# Designing an antibody against a muconolactone isomerase domain

The target is a muconolactone isomerase domain-containing protein from Bacteroidota: MNRIAVLITMHFDNSKGNFEELRQKEMAHIMNWKENELLDGFFIKSDKDGAMIIFKNIPLQDVVKKVEALPFYPYMQEVRYLNFDKIF

The starting antibody Fv: VH: QVQLQQSGDDLVKPGASVKLSCKASGYDFTSSYMDWIKQRPGQGLEWIGRINPLIISTYYNEIFKGKATLTVDISSSTAYIQLSSLSSEDSAVYFCARQRPPRGYFEYWGQGTSVTVSS VL: DIQMTQSPASLSASVGETVTITCRTSGDVAMFLAWYQQKQGKSPQLLVYNSDTLADGVPSRFSGSGSVTQYTLKISSLQPEDFGNYYCQHGQQEPWTFGGGTKVEIK

Modelled complex:
Amino acid sequence: MNRIAVLITMHFDNSKGNFEELRQKEMAHIMNWKENELLDGFFIKSDKDGAMIIFKNIPLQDVVKKVEALPFYPYMQEVRYLNFDKIF
Amino acid sequence: QVQLQQSGDDLVKPGASVKLSCKASGYDFTSSYMDWIKQRPGQGLEWIGRINPLIISTYYNEIFKGKATLTVDISSSTAYIQLSSLSSEDSAVYFCARQRPPRGYFEYWGQGTSVTVSS
Amino acid sequence: DIQMTQSPASLSASVGETVTITCRTSGDVAMFLAWYQQKQGKSPQLLVYNSDTLADGVPSRFSGSGSVTQYTLKISSLQPEDFGNYYCQHGQQEPWTFGGGTKVEIK
């Protein structure tokens, strides 16, 4: 079964915006995707400077559009999209 | 050491088409948007459009729709711009530039290609 | 589209002076604003992004500031290599647009 992993690195400068407001709006998107069964995982890096999002059941073009619509997208330093075949 | 190496300058006749290239090295070609910017002699900068090599999607500045066509060859890590129906207004230096993800900031630029349209 | 009005169009200054260039936007660009330097016959070089963040290798005499619709590039203690053209550009939403440019000349 095909999966798309999105690997994100991010740097947020608290002087440039309200981190908590953006975080809550971001989580609303993530939870909506989870509720629509579009996610197979969501991981936040231990040092809080990035995340990994695993999408299922949608094509790469739609994954790119969804990630680019995230409130934190303007602060992402690198975004990588990797295709995987899920074995178990 | 990101590098964007553009094709050589062109002298072309009105009404013709030209295709310019931008060869990228030093990074994963599909990891960033590639943008094209026009500069007429003694003038400012105009954004033409961008292409996402990962999904082969394009977005054009409205004023360049029908004038410019952006493509890529992923196997050679090369972006292209084709300019059609050339007129004197198209005489300019054309730059390719890699976006600094994720916004349209241009951290890396090619050296520019001068296109001169003459009768 | 967001229009960018850059002022002054040109200025003359001596080495060691401090100069200020202003960029006014027709809509809120939420601090997604960049400044470029372009020497004659060369490609533009990114100086500042996100309104006030210096790009790698840019001397600290360059500084950016501003918010909403008004942004400023300041060059403190002007050096001979700082003469050239400067452009602002917004990164809020496509299309990306540039200011008309400011020519900084030696007095």

The site spans helical residues L60, Q61, V64, E68 and Y73 to Y75, strand residues Q77 to Y81, and loop residues K16, G17 and M76. Target residues have no prefix, while H: and L: mark the antibody's heavy and light chains, each numbered sequentially. Every structure and outcome here is computed, not measured.

## Candidate 1

Would H:S31→Q/H:P101→L bind more weakly than the starting design, or more strongly?

Result: More strongly, by prediction, so it becomes the running best. In CDR-H1, serine makes no lasting contact, whereas the longer glutamine lies against R80 and hydrogen-bonds to the Y81 backbone. In CDR-H3, leucine rests on Q77, which proline only grazes. H:D28 also gains a salt bridge with R80, though H:P102 leaves P74. Either replacement could account for the gain.

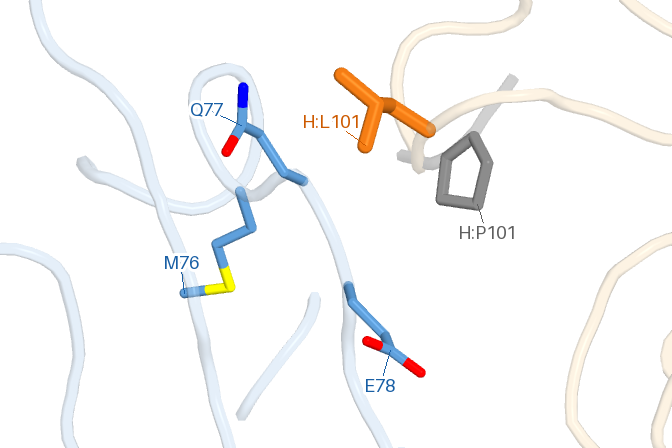
H:P101→L beside M76, Q77 and E78, with the old side chain gray, the new one orange and target residues blue. Only one of the repeated predictions is pictured each time, with dashes for its possible hydrogen bonds; the text counts only contacts that most of the models share.

## Candidate 2

Would dropping L:M31→Y from the panel mean missing a better binder?

Result: Yes, predicted binding improves, and the tyrosine is carried forward. Both side chains lean on K16 from CDR-L1, but a flat ring may suit the lysine's hydrocarbon stem better. H:P102 also regains P74.

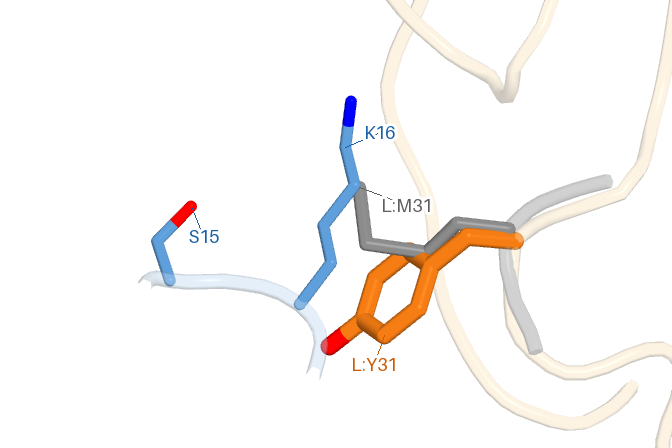
L:M31→Y near S15 and K16.

## Candidate 3

How is binding affected by H:P102→G?

Result: Negatively, in the model, so the running best stays. Proline nestles against Y73, P74 and M76, while glycine only brushes Y73 and M76. In this version of CDR-H3, nothing seems to compensate for the missing ring.

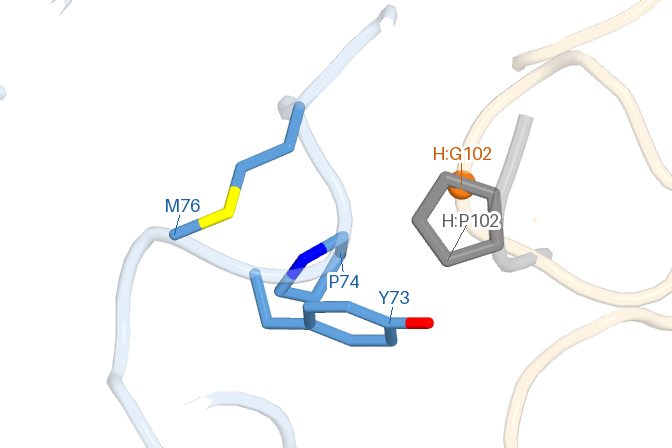
H:P102→G beside Y73, P74 and M76.

## Candidate 4

What would you expect L:Y31→N/L:D52→E to do to binding?

Result: It is predicted to weaken it, and is set aside. Glutamate preserves the CDR-L2 salt bridge with K16, and aspartate's close approach to the like-charged D13 disappears. However, asparagine hardly reaches K16, and the L:N50 backbone loses its hydrogen bond to that lysine. Poorer cover for K16 is a plausible cause, though neither replacement is tested alone.

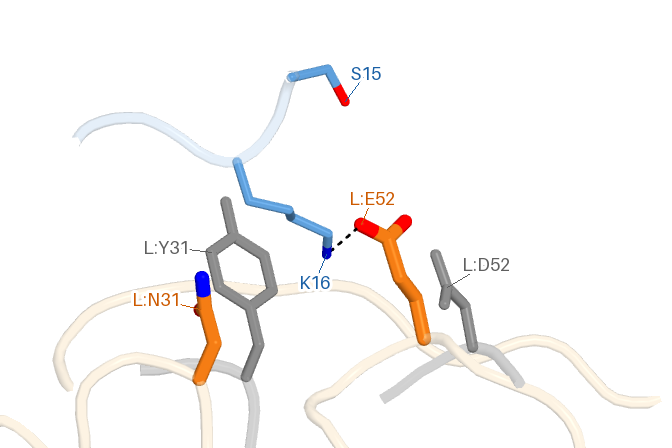
L:Y31→N/L:D52→E near S15 and K16.

## Candidate 5

Does H:P102→G/H:G104→P/L:F32→L compromise binding?

Result: No, predicted binding is far stronger, and all three replacements join the running best. H:G102 trades proline's nonpolar contacts for backbone hydrogen bonds to Y73 and the M76 main chain. H:P104 settles against P74, where glycine had no lasting contact, and L:L32 retains phenylalanine's contacts with P74 and Y75.

Nearby, H:Y33 gains a hydrogen bond to Y73 and H:L101 reaches V79 and Y81, while H:Y33 lies less snugly against E68 and H:R103 leaves P74. Since the glycine alone is unfavorable, its value apparently depends on one or both companions. Perhaps the new proline braces the loop while glycine lets it draw close.

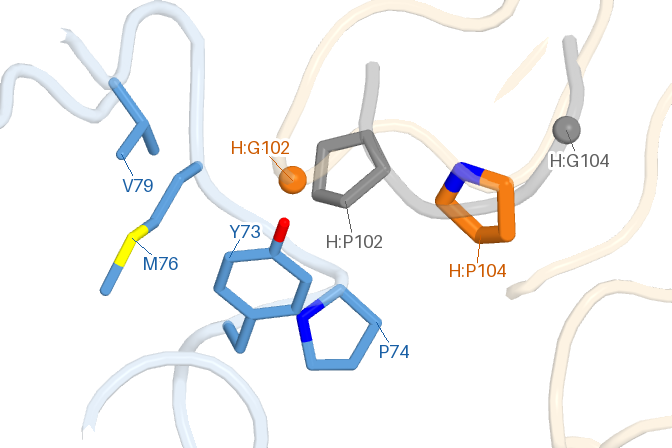
H:P102→G/H:G104→P beside Y73, P74, M76 and V79.

## Candidate 6

True or false: H:G102→H strengthens binding.

Result: False; predicted binding is far weaker, and glycine stays. The model cannot place this antibody reliably, so its contacts are unknown. A bulky ring probably does not fit where the backbone approaches Y73 and M76.

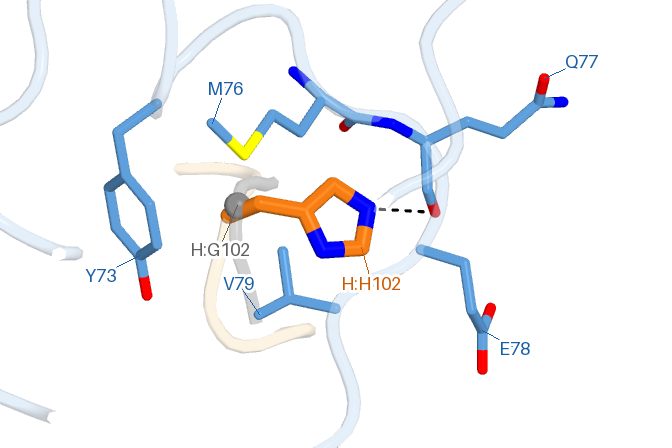
H:G102→H near Y73, M76 and V79.

## Candidate 7

Would H:Y33→D bind more weakly than the running best, or more strongly?

Result: Far more weakly, by prediction, and it is not kept. Tyrosine hydrogen-bonds to E68 and Y73 from CDR-H1, while the aspartate variant has no dependable binding position. Aspartate is probably too short for those bonds, and its charge may repel E68.

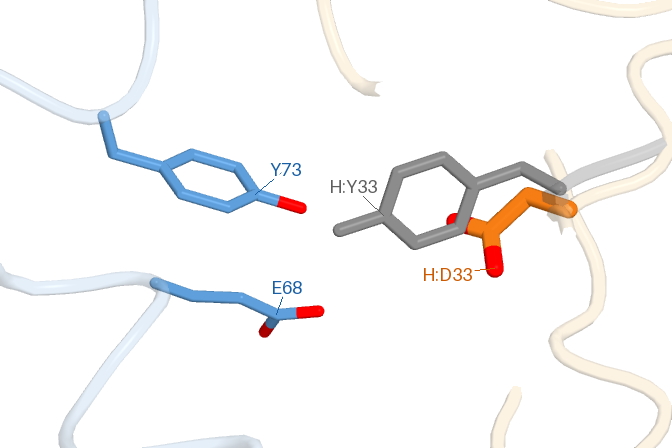
H:Y33→D near E68 and Y73, laid onto the earlier design's pose.

## Candidate 8

Would dropping H:Y33→L/H:L54→G/L:Y31→R mean missing a better binder?

Result: No, predicted binding falls steeply, and the running best stands. The replacements remove the hydroxyl serving E68 and Y73, strip the CDR-H2 leucine from L60 and Y81, and put a positive charge near K16. With no trustworthy modelled complex, their effects cannot be separated.

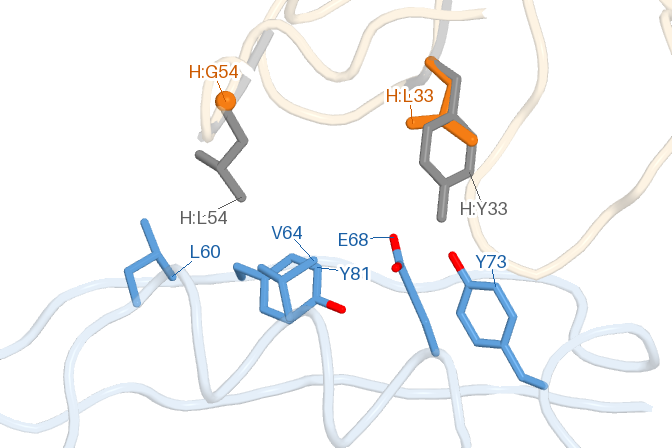
H:Y33→L/H:L54→G near L60, E68, Y73 and Y81, laid onto the earlier design's pose.

## Candidate 9

How is binding affected by H:Y33→W/L:S51→F?

Result: Very negatively, in the model, so neither is kept. Tryptophan only skims E68 and Y73, losing tyrosine's hydrogen bonds. Phenylalanine in CDR-L2 meets K16 more fully than serine, and L:Y49 gains a bond to Q77, but the H:G102–M76, H:R103–Q77 and L:N50–K16 hydrogen bonds vanish. Either large ring may unseat the antibody.

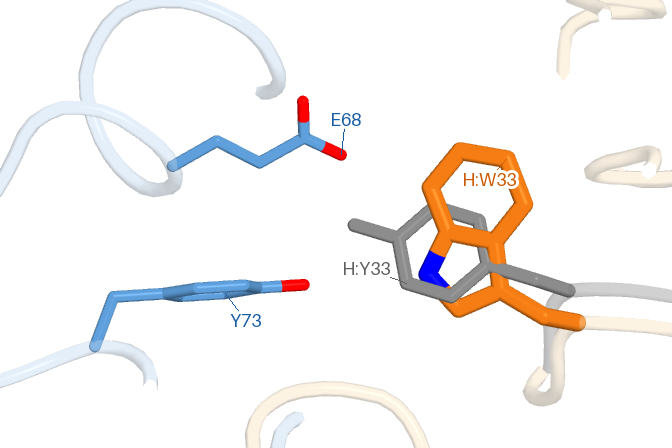
H:Y33→W beside E68 and Y73.

## Candidate 10

What would you expect H:R100→D to do to binding?

Result: The prediction is weaker binding, so arginine stays. It forms a salt bridge from CDR-H3 to E78, whereas aspartate finds no lasting partner. The reversed charge probably suits this acidic spot poorly.

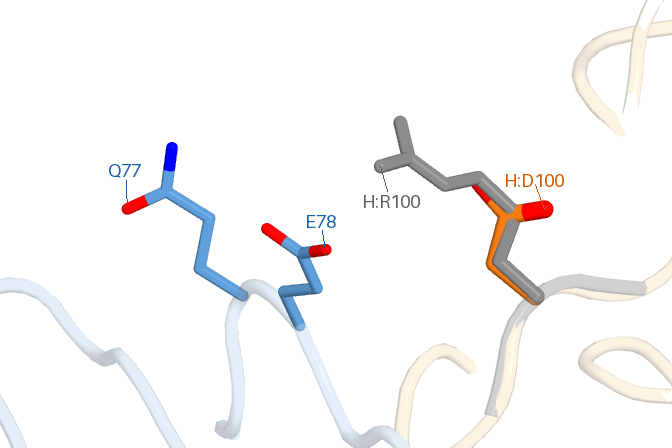
H:R100→D near Q77 and E78.

## Candidate 11

Does H:G102→T compromise binding?

Result: Yes, severely in the prediction, and glycine stays. Threonine keeps the backbone bond to Y73, still bonds to the M76 backbone, and adds side-chain contact with Y73, M76 and V79. These contacts do not explain so large a decline. H:L101 does lose V79, hinting that threonine crowds the loop.

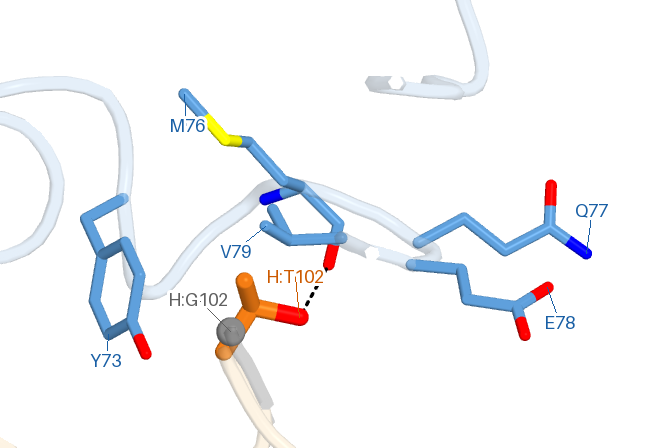
H:G102→T beside Y73, M76 and V79.

## Candidate 12

True or false: L:T53→V strengthens binding.

Result: False; predicted binding is essentially unchanged, and threonine is retained. Neither side chain engages the target from this CDR-L2 position. The H:R100–E78 salt bridge disappears without evident cost, suggesting that candidate 10 suffers from more than losing that bridge.

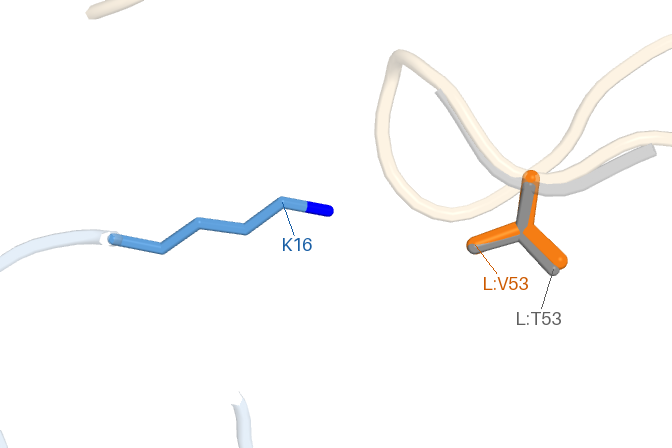
L:T53→V, shown with K16.

## Candidate 13

Would H:G102→P/L:L32→F bind more weakly than the running best, or more strongly?

Result: Far more weakly, by prediction, so it is set aside. Phenylalanine meets P74 and Y75 as leucine does. Proline touches Y73 and M76 but forfeits glycine's backbone bonds, consistent with its lack of an amide hydrogen. The H:Y33–Y73, H:R100–E78 and H:L101–V79 contacts also go. Because H:P104 remains, it appears insufficient by itself to deliver candidate 5's gain.

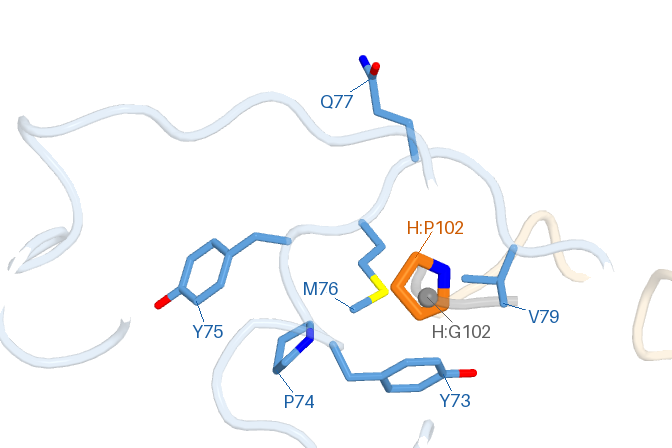
H:G102→P beside Y73, P74 and M76.

## Candidate 14

Would dropping H:L54→G mean missing a better binder?

Result: No, predicted binding declines sharply, and leucine stays. It rests against L60 and Y81, whereas glycine scarcely reaches L60. The H:G102–M76 bond is lost too, so this hydrophobic contact may help seat CDR-H3.

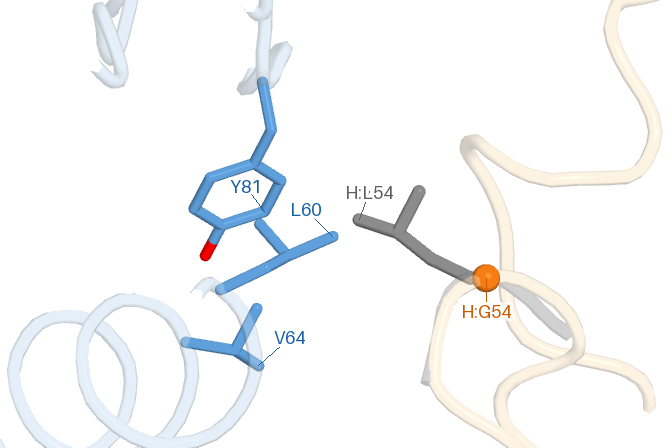
H:L54→G near L60, V64 and Y81.

## Candidate 15

How is binding affected by H:L54→R?

Result: Predicted binding is far weaker, and leucine again stays. Arginine keeps contact with L60 and Y81 and adds a hydrogen bond to the Y81 backbone, yet the H:G102–M76 bond breaks. Taken with the glycine result, this suggests the patch needs a nonpolar side chain of suitable size.

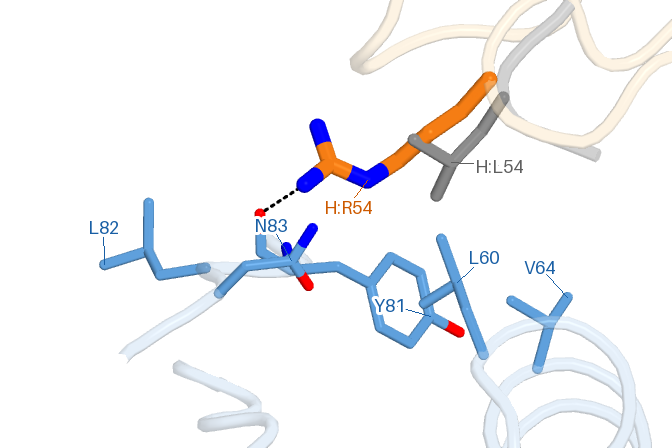
H:L54→R beside L60, V64 and Y81.

## Candidate 16

What would you expect H:N52→G to do to binding?

Result: It is predicted to weaken it, so asparagine remains. This CDR-H2 residue only lightly touches V64 and E68, and glycine makes no lasting contact. The H:G102–M76 bond also disappears, so asparagine may act indirectly, by supporting the loops' arrangement.

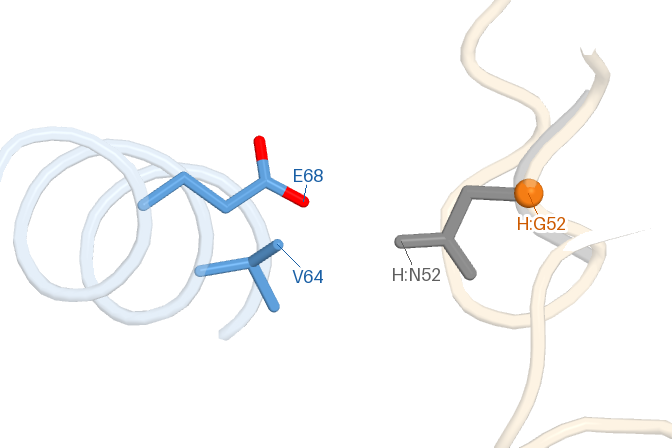
H:N52→G near V64 and E68.

## What this target wants

The overall best is candidate 5, with a confidently modelled interface and far stronger predicted binding than the start. It carries H:S31→Q/H:P101→L/H:P102→G/H:G104→P/L:M31→Y/L:F32→L.

Its sequence: VH: QVQLQQSGDDLVKPGASVKLSCKASGYDFTQSYMDWIKQRPGQGLEWIGRINPLIISTYYNEIFKGKATLTVDISSSTAYIQLSSLSSEDSAVYFCARQRLGRPYFEYWGQGTSVTVSS VL: DIQMTQSPASLSASVGETVTITCRTSGDVAYLLAWYQQKQGKSPQLLVYNSDTLADGVPSRFSGSGSVTQYTLKISSLQPEDFGNYYCQHGQQEPWTFGGGTKVEIK

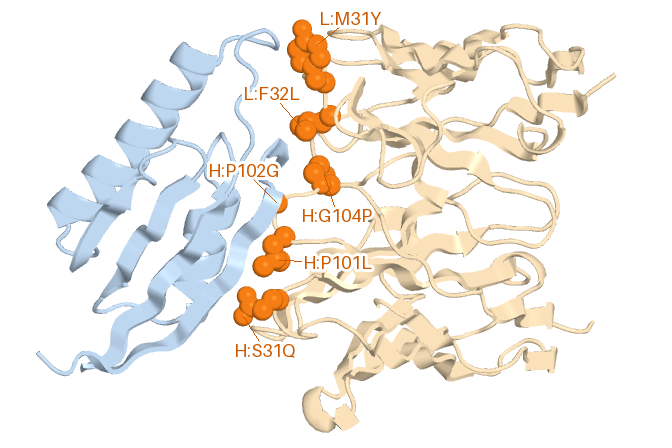
The final complex, with the target pale blue, the antibody pale orange and side chains that differ from the start as orange spheres.

The predictions favor a CDR-H3 whose backbone bonds to Y73 and M76 through glycine at H:102, provided it comes with the H:P104 and L:L32 pairing around P74. Beside it, they favor tyrosine at H:33 for E68 and Y73, and leucine at H:54 for L60 and Y81, backed by H:N52. H:I55 and H:L101 extend the nonpolar contact along the helix and strand.

At the edges, the favored design meets R80 with H:D28 and H:Q31, E78 with H:R100, and K16 with the ring of L:Y31 and the charge of L:D52.

The predictions argue against adding a side chain at H:102 in this loop, placing acids at H:33 or H:100, and shrinking or charging H:54. Extra contacts offer little when they unsettle the central fit.